User: The target is a bacterial polymer-forming cytoskeletal protein, or possibly one domain of it: MSDVIVIDGDMTTFKPSFGAATVVVRPGRITASGKARVLGKLACVVGDETSVSVAGCMYSAGPYSIPGTGTLSIASLAANQQAGTCQTGSKKLLLKGGSFTARFTVSVPAMQPPPGPGSPIPDPTPTYSGSGSFVATDATVKAG

The starting design is an antibody Fv: VH: EVQLVESGGGLVQPGGSLRLSCAASGFDVDDYPMSWVRQAPGKGLEWVATIYHDGSEIYYLDSVKGRFTISRDSSKNTLYLQMNSLRAEDTAVYYCAPSNLLGFIYWGQGTLVTVSS VL: DIQMTQSPSSLSASVGDRVTITCKASQNIYNRLAWYQQKPGKAPKTLIYLANKLFTGVPSRFSGSGSGTDFTLTISSLQPEDFATYFCLQDLGYPWTFGQGTKVEIK

Here is the predicted structure of the unmutated complex.
Amino acid sequence: MSDVIVIDGDMTTFKPSFGAATVVVRPGRITASGKARVLGKLACVVGDETSVSVAGCMYSAGPYSIPGTGTLSIASLAANQQAGTCQTGSKKLLLKGGSFTARFTVSVPAMQPPPGPGSPIPDPTPTYSGSGSFVATDATVKAG
Amino acid sequence: EVQLVESGGGLVQPGGSLRLSCAASGFDVDDYPMSWVRQAPGKGLEWVATIYHDGSEIYYLDSVKGRFTISRDSSKNTLYLQMNSLRAEDTAVYYCAPSNLLGFIYWGQGTLVTVSS
Amino acid sequence: DIQMTQSPSSLSASVGDRVTITCKASQNIYNRLAWYQQKPGKAPKTLIYLANKLFTGVPSRFSGSGSGTDFTLTISSLQPEDFATYFCLQDLGYPWTFGQGTKVEIK
């Protein structure tokens, strides 16, 4: 029932596959929005995942082999990443849990080399979906 | 932390078959396009095959199409190369590697395949 | 198919020398060019990806430059551990193709 709490400054990891896209990932970092502490550590709450943003990651996607860039973020939490009974204020505590859904938002599209004379063709896909997980700094801080 | 361990190489007669395995640890084979690269004794490197991370695309060197099959088993975190109708020119050390945007990021130590009478 | 031509095919150098290896593509490959180092009996090691980006743990004496069709690997001050064979790879389009290699030998 209990799981490790995500605290201020905890890291996130992202899997590099985002559907047809391959992303050169970098770890993210979550920032706690509230003041609540659990065993002296500043706890994150549901909603704090929106603070995770990793800009400037390179990607390619299928035929779009000339690299582009974009931003990694958290699209949605899994149910096991949200405390069932433990809250601070009106918000549930954020748990390590399993995998969250990640989003890669294209900034500079990857390009397809032209099949003949002409210009490279930009990737028309604005976002790609993937997954990631929290890396807990203190595995001893738990809640349900 | 990342390890790639190729196995299944050996001596085989022309026309024979071998299945190479590449056990990966420190990453999931579903996270990267996975490739086989070979090197004949005393020669340069030659790309052989790639399977995309989502299984959507598979590519082969022309000389191995129809004879070699790349596949993976996600539950075992293992890449395979089924090699049929082997020829003397297939003699090489075979490496597996995750690939694509960064080229070949990590390399195993290779497994030797010798095709001779 | 994209052909990759390395030059020279071999060279002799002394510790401390500046070494330059070139790789030419038969068509525009943009920045999709990687460099690898291989010692006898060993697997290749990644040095450079995307033409000029240094792979993690690779010493700063290695550098890559170029785009389009002409690419260069430079070792600013050759060390004893740098005597090896070097390969370029284009990874823009399948089949992915390597240069034939450049053997760097002790003088």
């Amino acid at each position: 029932m209990s799981d490790v709490i995500v605290i201020d400054g905890d890291m996130t990891t992202f899997k590099p596959s985002f559907g047809a896209a391959t992303v050169v990932v970098r770890p993210g970092r979550i920032t706690a929005s509230g003041k609540a502490r659990v065993l002296g550590k500043l706890a994150c709450v549901v909603g704090d995942e929106t603070s995770v943003s990793v800009a400037g990651c390179m990607y390619s996607a299928g035929p779009y082999s000339i690299p582009g860039t974009g931003t990694l973020s958290i699209a949605s939490l899994a149910a096991n990443q949200q405390a069932g009974t433990c809250q601070t204020g009106s918000k549930k505590l954020l748990l390590k849990g399993g995998s969250f859904t990640a989003r890669f938002t294209v900034s500079v599209p990857a390009m397809q080399p032209p099949p003949g004379p002409g210009s490279p063709i930009p990737d028309p896909t604005p976002t790609y979906s993937g997954s990631g997980s929290f890396v807990a700094t203190d595995a001893t801080v738990k809640a349900g | 932390e990342v390890q790639l361990v190729e196995s299944g190489g050996g001596l085989v007669q022309p026309g024979g078959s071998l299945r190479l395995s590449c056990a990966a640890s420190g990453f999931d084979v579903d996270d990267y396009p996975m490739s086989w690269v070979r090197q004949a004794p005393g020669k340069g490197l030659e790309w052989v095959a790639t399977i995309y991370h989502d299984g959507s695309e598979i590519y082969y060197l022309d000389s191995v199409k129809g004879r070699f099959t790349i596949s993976r088993d996600s539950s075992k975190n293992t890449l395979y190369l089924q090699m049929n109708s082997l020829r003397a020119e297939d003699t090489a050390v075979y490496y597996c590697a995750p690939s694509n945007l960064l080229g070949f990021i990590y390399w195993g130590q290779g497994t030797l395949v010798t095709v001779s009478s | 198919d994209i052909q990759m031509t390395q030059s020279p095919s071999s060279l002799s150098a002394s510790v401390g020398d500046r070494v330059t290896i070139t790789c030419k593509a038969s068509q525009n490959i943009y920045n999709r060019l990687a460099w690898y180092q291989q010692k006898p009996g060993k697997a290749p090691k990644t040095l450079i990806y995307l033409a000029n980006k240094l792979f993690t743990g690779v010493p700063s004496r290695f550098s890559g430059s170029g785009s389009g069709t002409d690419f260069t690997l430079t070792i600013s001050s050759l060390q004893p551990e740098d005597f090896a064979t070097y390969f370029c790879l284009q990874d823009l389009g399948y089949p992915w193709t390597f240069g034939q290699g450049t053997k760097v030998e002790i003088k």

How does it sit?

Model: All structures and binding effects here are computed, not measured. Numbering is sequential along each chain; H: and L: mark the antibody's heavy and light chains, and unprefixed residues are the target's.

In CDR-H3, H:Leu101 nestles among Val24, Met58, Tyr59, Ser60 and Pro67, while H:Leu102 meets Val24. H:Asp28 and H:Asp31 form salt bridges with Lys15, in a loop that H:Tyr32 and H:His53 also contact. The light chain covers Met58, the loop from Ser65 to Pro67, and Pro113 and Pro120. This is our template, the best design so far, on which swaps are made.

User: What does L:R32S do in CDR-L1?

Model: It brings a large predicted loss. L:Arg32 hydrogen-bonds to the Ser65 backbone and lies against Pro67. Serine is probably too short to do either, and the design has no reliable placement on the target.

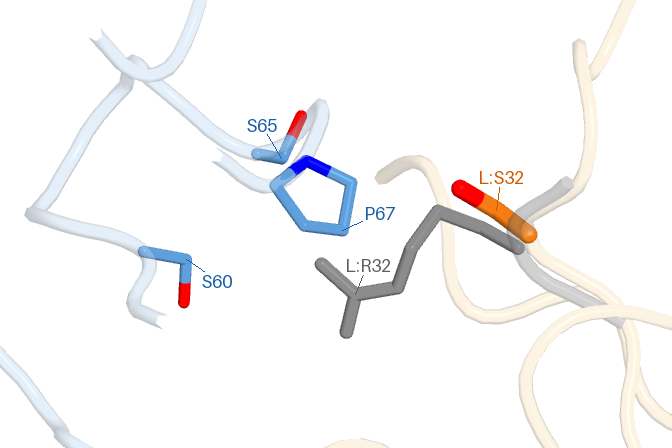
L:R32S is overlaid on the template's pose, with the old side chain gray, the new one orange, and target residues Ser60, Ser65 and Pro67 blue. The close-ups each come from a single predicted structure, whose polar contacts are dashed; some don't hold up in repeat predictions, and the text doesn't count them.

User: And H:D31F, in CDR-H1?

Model: That design comes out far behind in the prediction. The aspartate pairs with Lys15 and rests on Pro16. Phenylalanine cannot form the salt bridge, which may be why no dependable pose emerges.

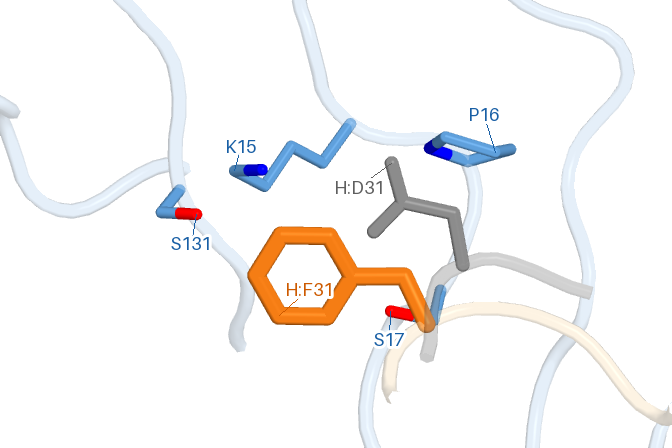
H:D31F is overlaid on the template's pose beside Lys15, Pro16 and Ser17.

User: What about H:L101Y with L:R32N?

Model: The pair badly underperforms in silico. Tyrosine may crowd the leucine's niche around Val24 and Met58, and asparagine may fall short of the Ser65 backbone. The pose is uncertain, and neither swap can be blamed alone.

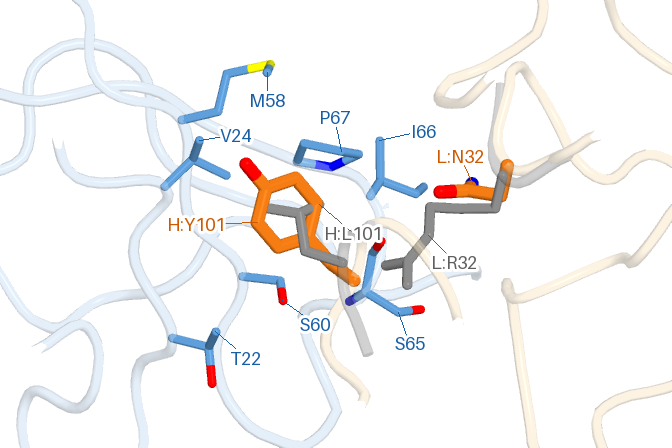
H:L101Y and L:R32N are overlaid on the template's pose near Val24, Met58, Ser65 and Pro67.

User: How do H:D31N and L:Y30F fare together?

Model: They are predicted to impair binding severely. Asparagine removes the charge facing Lys15, and phenylalanine removes the hydroxyl of a CDR-L1 tyrosine lying against Ile66 and Pro120. Both roughly preserve shape, yet the design finds no convincing pose, so the charge, the hydroxyl or both may matter.

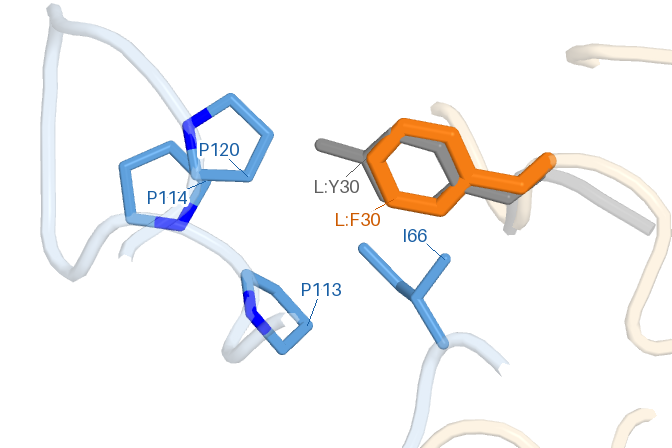
L:Y30F is overlaid on the template's pose near Ile66, Pro113 and Pro120.

User: And L:Y30L alone?

Model: The predicted loss is large. Leucine is hydrophobic but may not replace the tyrosine's broad ring against Ile66 and Pro120; prolines often pair well with aromatic faces. Its own contacts cannot be reliably assigned.

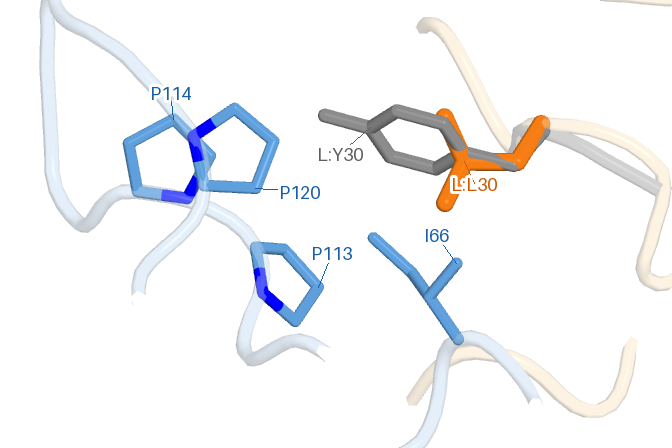
L:Y30L is overlaid on the template's pose beside Ile66, Pro113 and Pro120.

User: What if L:Y30L comes with H:H53I, in CDR-H2?

Model: This also falls far behind in the prediction, without a settled pose. H:His53 touches Ser17 and hydrogen-bonds to the Gly19 backbone, a bond isoleucine's side chain cannot make. Since L:Y30L is already damaging alone, the isoleucine's share is unknown.

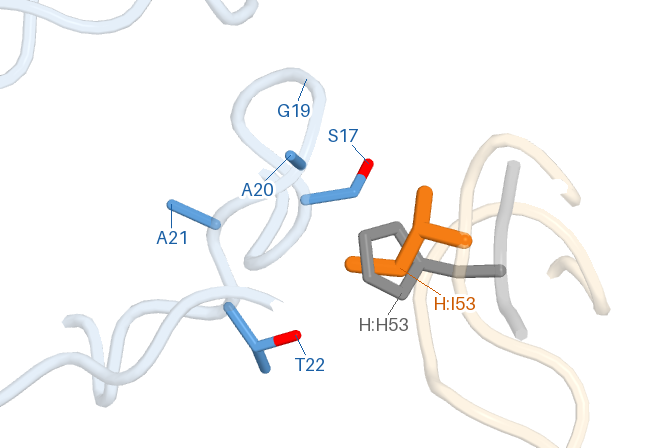
H:H53I is shown with Ser17, Gly19, Ala21 and Thr22.

User: How about H:D54F plus H:L101F?

Model: Together they underperform heavily in silico. H:Asp54, in CDR-H2, only grazes Gly19 and Ala20, whereas H:Leu101 is closely surrounded. A rigid ring might fit poorly at either site, but there is no trustworthy pose to show which.

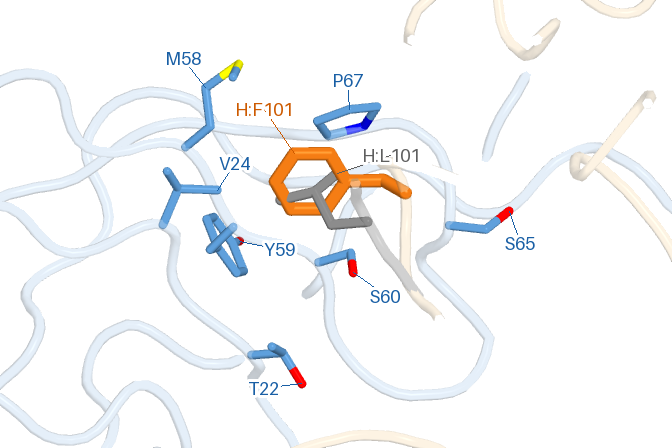
H:L101F is shown among Val24, Met58, Tyr59, Ser60 and Pro67.

User: What happens with H:L102V and L:L92V?

Model: They give a large predicted loss. H:Leu102 contacts Val24, while L:Leu92, in CDR-L3, leans on Ser65 and Pro113 and hydrogen-bonds to Ser65 through its own backbone. Shorter, beta-branched valines could lose reach or distort either loop, though their placement is unresolved.

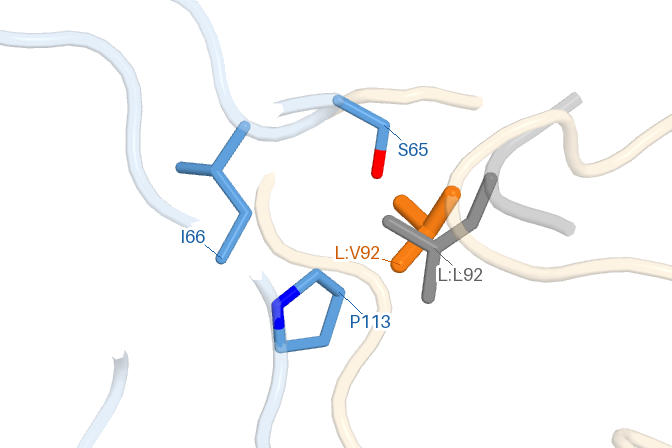
L:L92V is shown with Ser65, Ile66 and Pro113.

User: And H:L101A by itself?

Model: It is predicted to impair binding sharply. Alanine's methyl group presumably leaves the space between Val24, Met58 and Pro67 unfilled, and no clear pose remains. This single swap points to the leucine as an anchor.

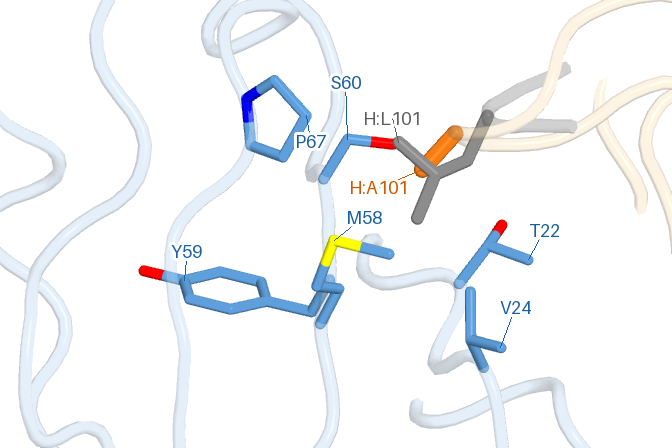
H:L101A is shown among Val24, Met58, Tyr59, Ser60 and Pro67.

User: What does H:D31E do?

Model: The prediction is essentially level, so the template stays. Glutamate only brushes Lys15, Pro16 and Ser17, without the aspartate's salt bridge. That bridge therefore seems dispensable: a nearby negative charge may suffice, and phenylalanine's trouble here may have included its bulk.

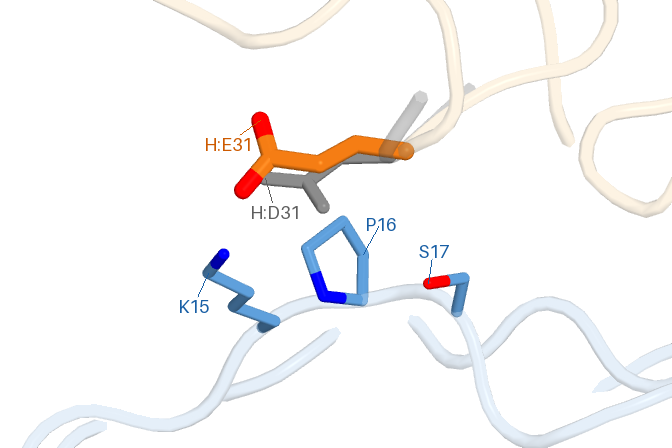
H:D31E is shown beside Lys15, Pro16 and Ser17.

User: What about H:Y52K, in CDR-H2?

Model: It comes out ahead in the prediction and becomes the template. Lysine, like the tyrosine, merely skims Gly62, but neighbouring H:His53 gains a hydrogen bond to Thr22. The benefit may be indirect, with the loop settling differently once the ring is gone.

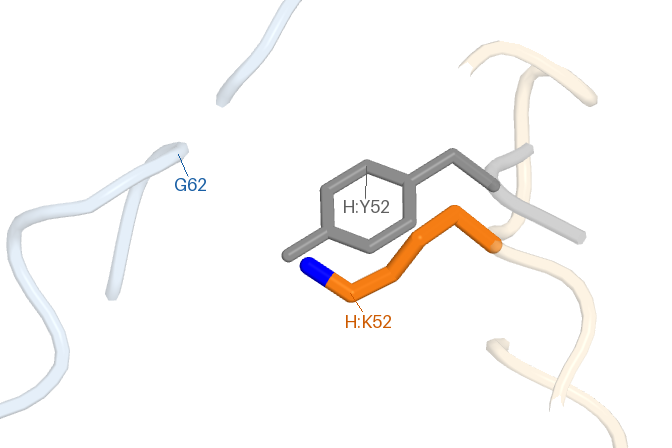
H:Y52K is shown with Gly62.

User: How do H:L102Q and L:K53Y fare on that template?

Model: The design outperforms it in silico, and both swaps carry forward. Glutamine keeps the leucine's contact with Val24. In CDR-L2, L:Lys53 no longer has a steady contact in this template, and the tyrosine makes none either. The contacts do not explain the gain or single out either swap.

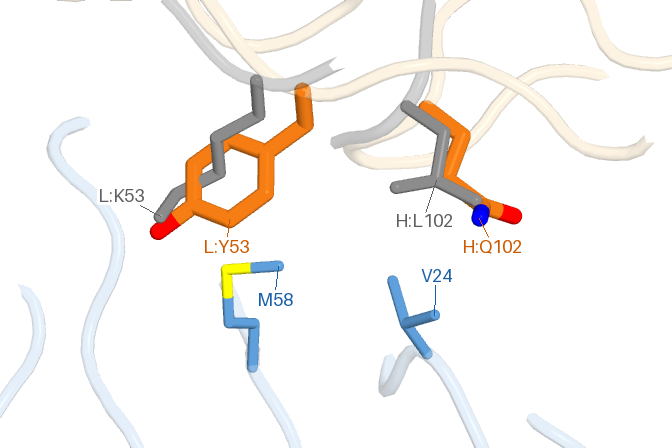
H:L102Q and L:K53Y are shown with Val24 and Met58.

User: And H:D54E with L:Y30P?

Model: That is a predicted loss, so neither is kept. Where the aspartate only grazes Gly19, glutamate sits against it and hydrogen-bonds to the Ala20 backbone. However, L:Tyr30 touches Ile66, Pro113 and Pro120 in this template, and proline retains only Ile66. The lost packing plausibly outweighs the new bond.

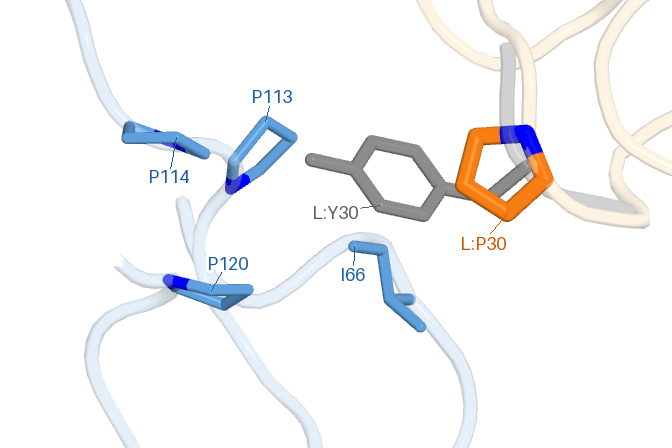
L:Y30P is shown with Ile66, Pro113, Pro114 and Pro120.

User: What comes of H:H53N with L:G93I?

Model: They are predicted to improve binding, and this design becomes the template. Asparagine keeps the histidine's contact with Ser17 and its bond to the Gly19 backbone. Relative to the preceding template, it adds hydrogen bonds to Ser17, Thr22 and the Ala21 backbone; a compact amide that both donates and accepts seems well matched to this loop.

In CDR-L3, isoleucine reaches Pro113, where glycine has no lasting contact. Elsewhere, H:Pro33 settles against Thr22 and H:Asp54 against Gly19, while L:Tyr30 lets go of Pro113. Either swap, or both, could supply the gain.

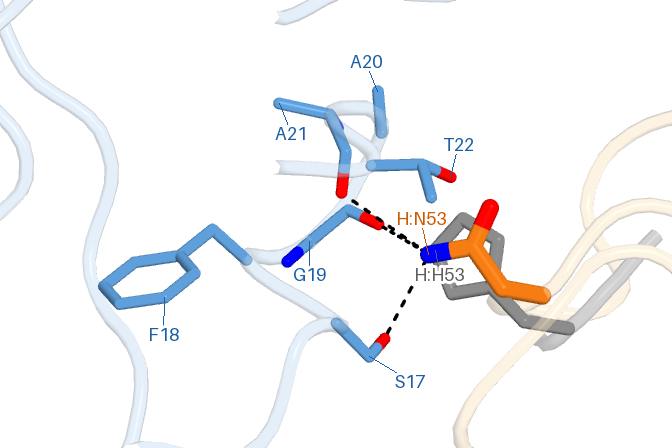
H:H53N is shown with Ser17, Gly19, Ala20, Ala21 and Thr22.

User: What does H:E57K do in CDR-H2?

Model: It roughly ties in the prediction and is not kept. Neither glutamate nor lysine steadily contacts the target, which probably explains why reversing the charge matters so little.

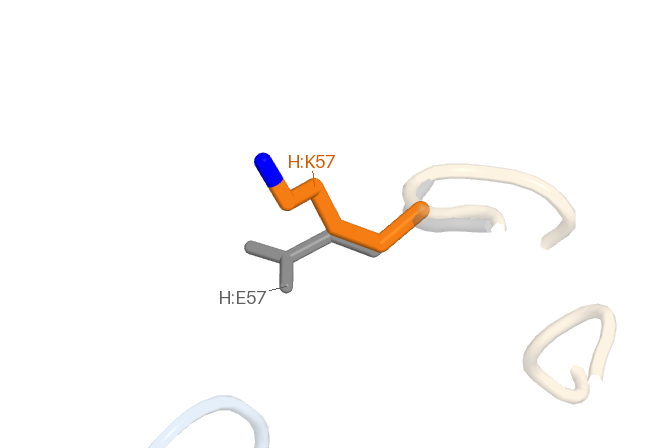
H:E57K is shown with no target residue close enough to draw.

User: How about H:Y32I with H:L101Y?

Model: The design underperforms by a wide margin in silico and cannot be placed reliably. Isoleucine removes the CDR-H1 ring resting on Pro16, while tyrosine puts a larger, more polar group in the leucine's niche. Either could be responsible.

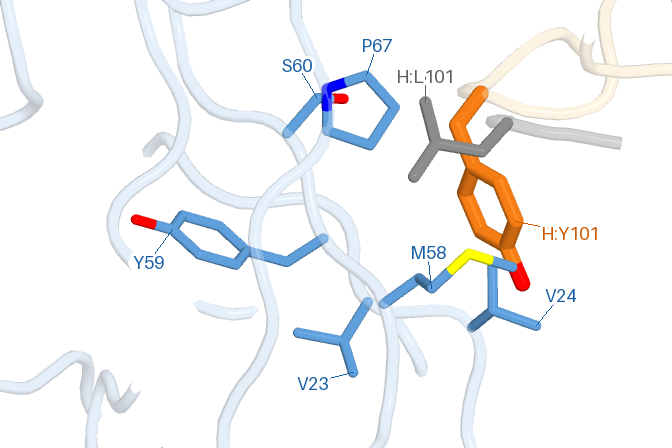
H:L101Y is overlaid on the template's pose among Val24, Met58, Tyr59 and Pro67.

User: And H:D31Q with H:L101Y?

Model: The result is a large predicted loss. Glutamine gives up the charge that pairs with Lys15, and the leucine's packing is replaced by contacts too uncertain to read. Every design containing H:L101Y fares poorly, which suggests a bad fit, although that swap never appears alone.

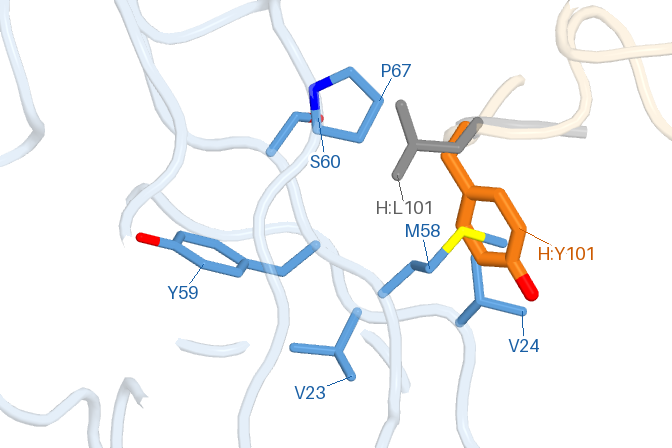
H:L101Y is overlaid on the template's pose near Val24, Met58, Ser60 and Pro67.

User: Which design is best overall?

Model: It carries H:Y52K, H:H53N, H:L102Q, L:K53Y and L:G93I, and comes out far ahead of the start in the prediction, with a confidently modelled interface.

Its sequence is: VH: EVQLVESGGGLVQPGGSLRLSCAASGFDVDDYPMSWVRQAPGKGLEWVATIKNDGSEIYYLDSVKGRFTISRDSSKNTLYLQMNSLRAEDTAVYYCAPSNLQGFIYWGQGTLVTVSS VL: DIQMTQSPSSLSASVGDRVTITCKASQNIYNRLAWYQQKPGKAPKTLIYLANYLFTGVPSRFSGSGSGTDFTLTISSLQPEDFATYFCLQDLIYPWTFGQGTKVEIK

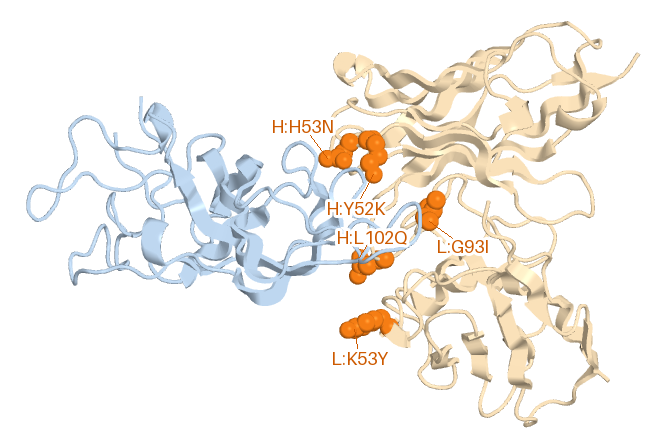
The whole final complex is shown with the target pale blue, the binder pale orange, and side chains that differ from the start as orange spheres.

User: What does this target want from a binder?

Model: The predictions favor a medium-sized aliphatic anchor, H:Leu101, in the patch formed by Val24, Met58, Tyr59, Ser60 and Pro67. Along the stretch from Lys15 to Thr22, they favor acidic residues near Lys15 (H:Asp28 and H:Asp31, with glutamate tolerated at the latter), the H:Tyr32 ring on Pro16, and compact hydrogen-bonding groups: H:Asn53, alongside H:Asp54, which bonds to the Ala20 backbone in the final design. Next to these, H:Lys52 is preferred over tyrosine.

On the light chain, they favor the long reach of L:Arg32 to the Ser65 backbone, aromatic L:Tyr30 against Ile66 and Pro120, and hydrophobic L:Leu92 and L:Ile93 at Pro113. Support for H:Asn53 with L:Ile93, and for H:Gln102 with L:Tyr53, comes only in pairs.

The predictions argue against shrinking H:Leu101 or L:Arg32, replacing L:Tyr30, or putting phenylalanine in place of H:Asp31. Aromatic replacements for H:Leu101 and neutral amides for H:Asp31 also look unfavorable, though only combined swaps support that. Overall, they favor keeping the anchors and refining the positions around them.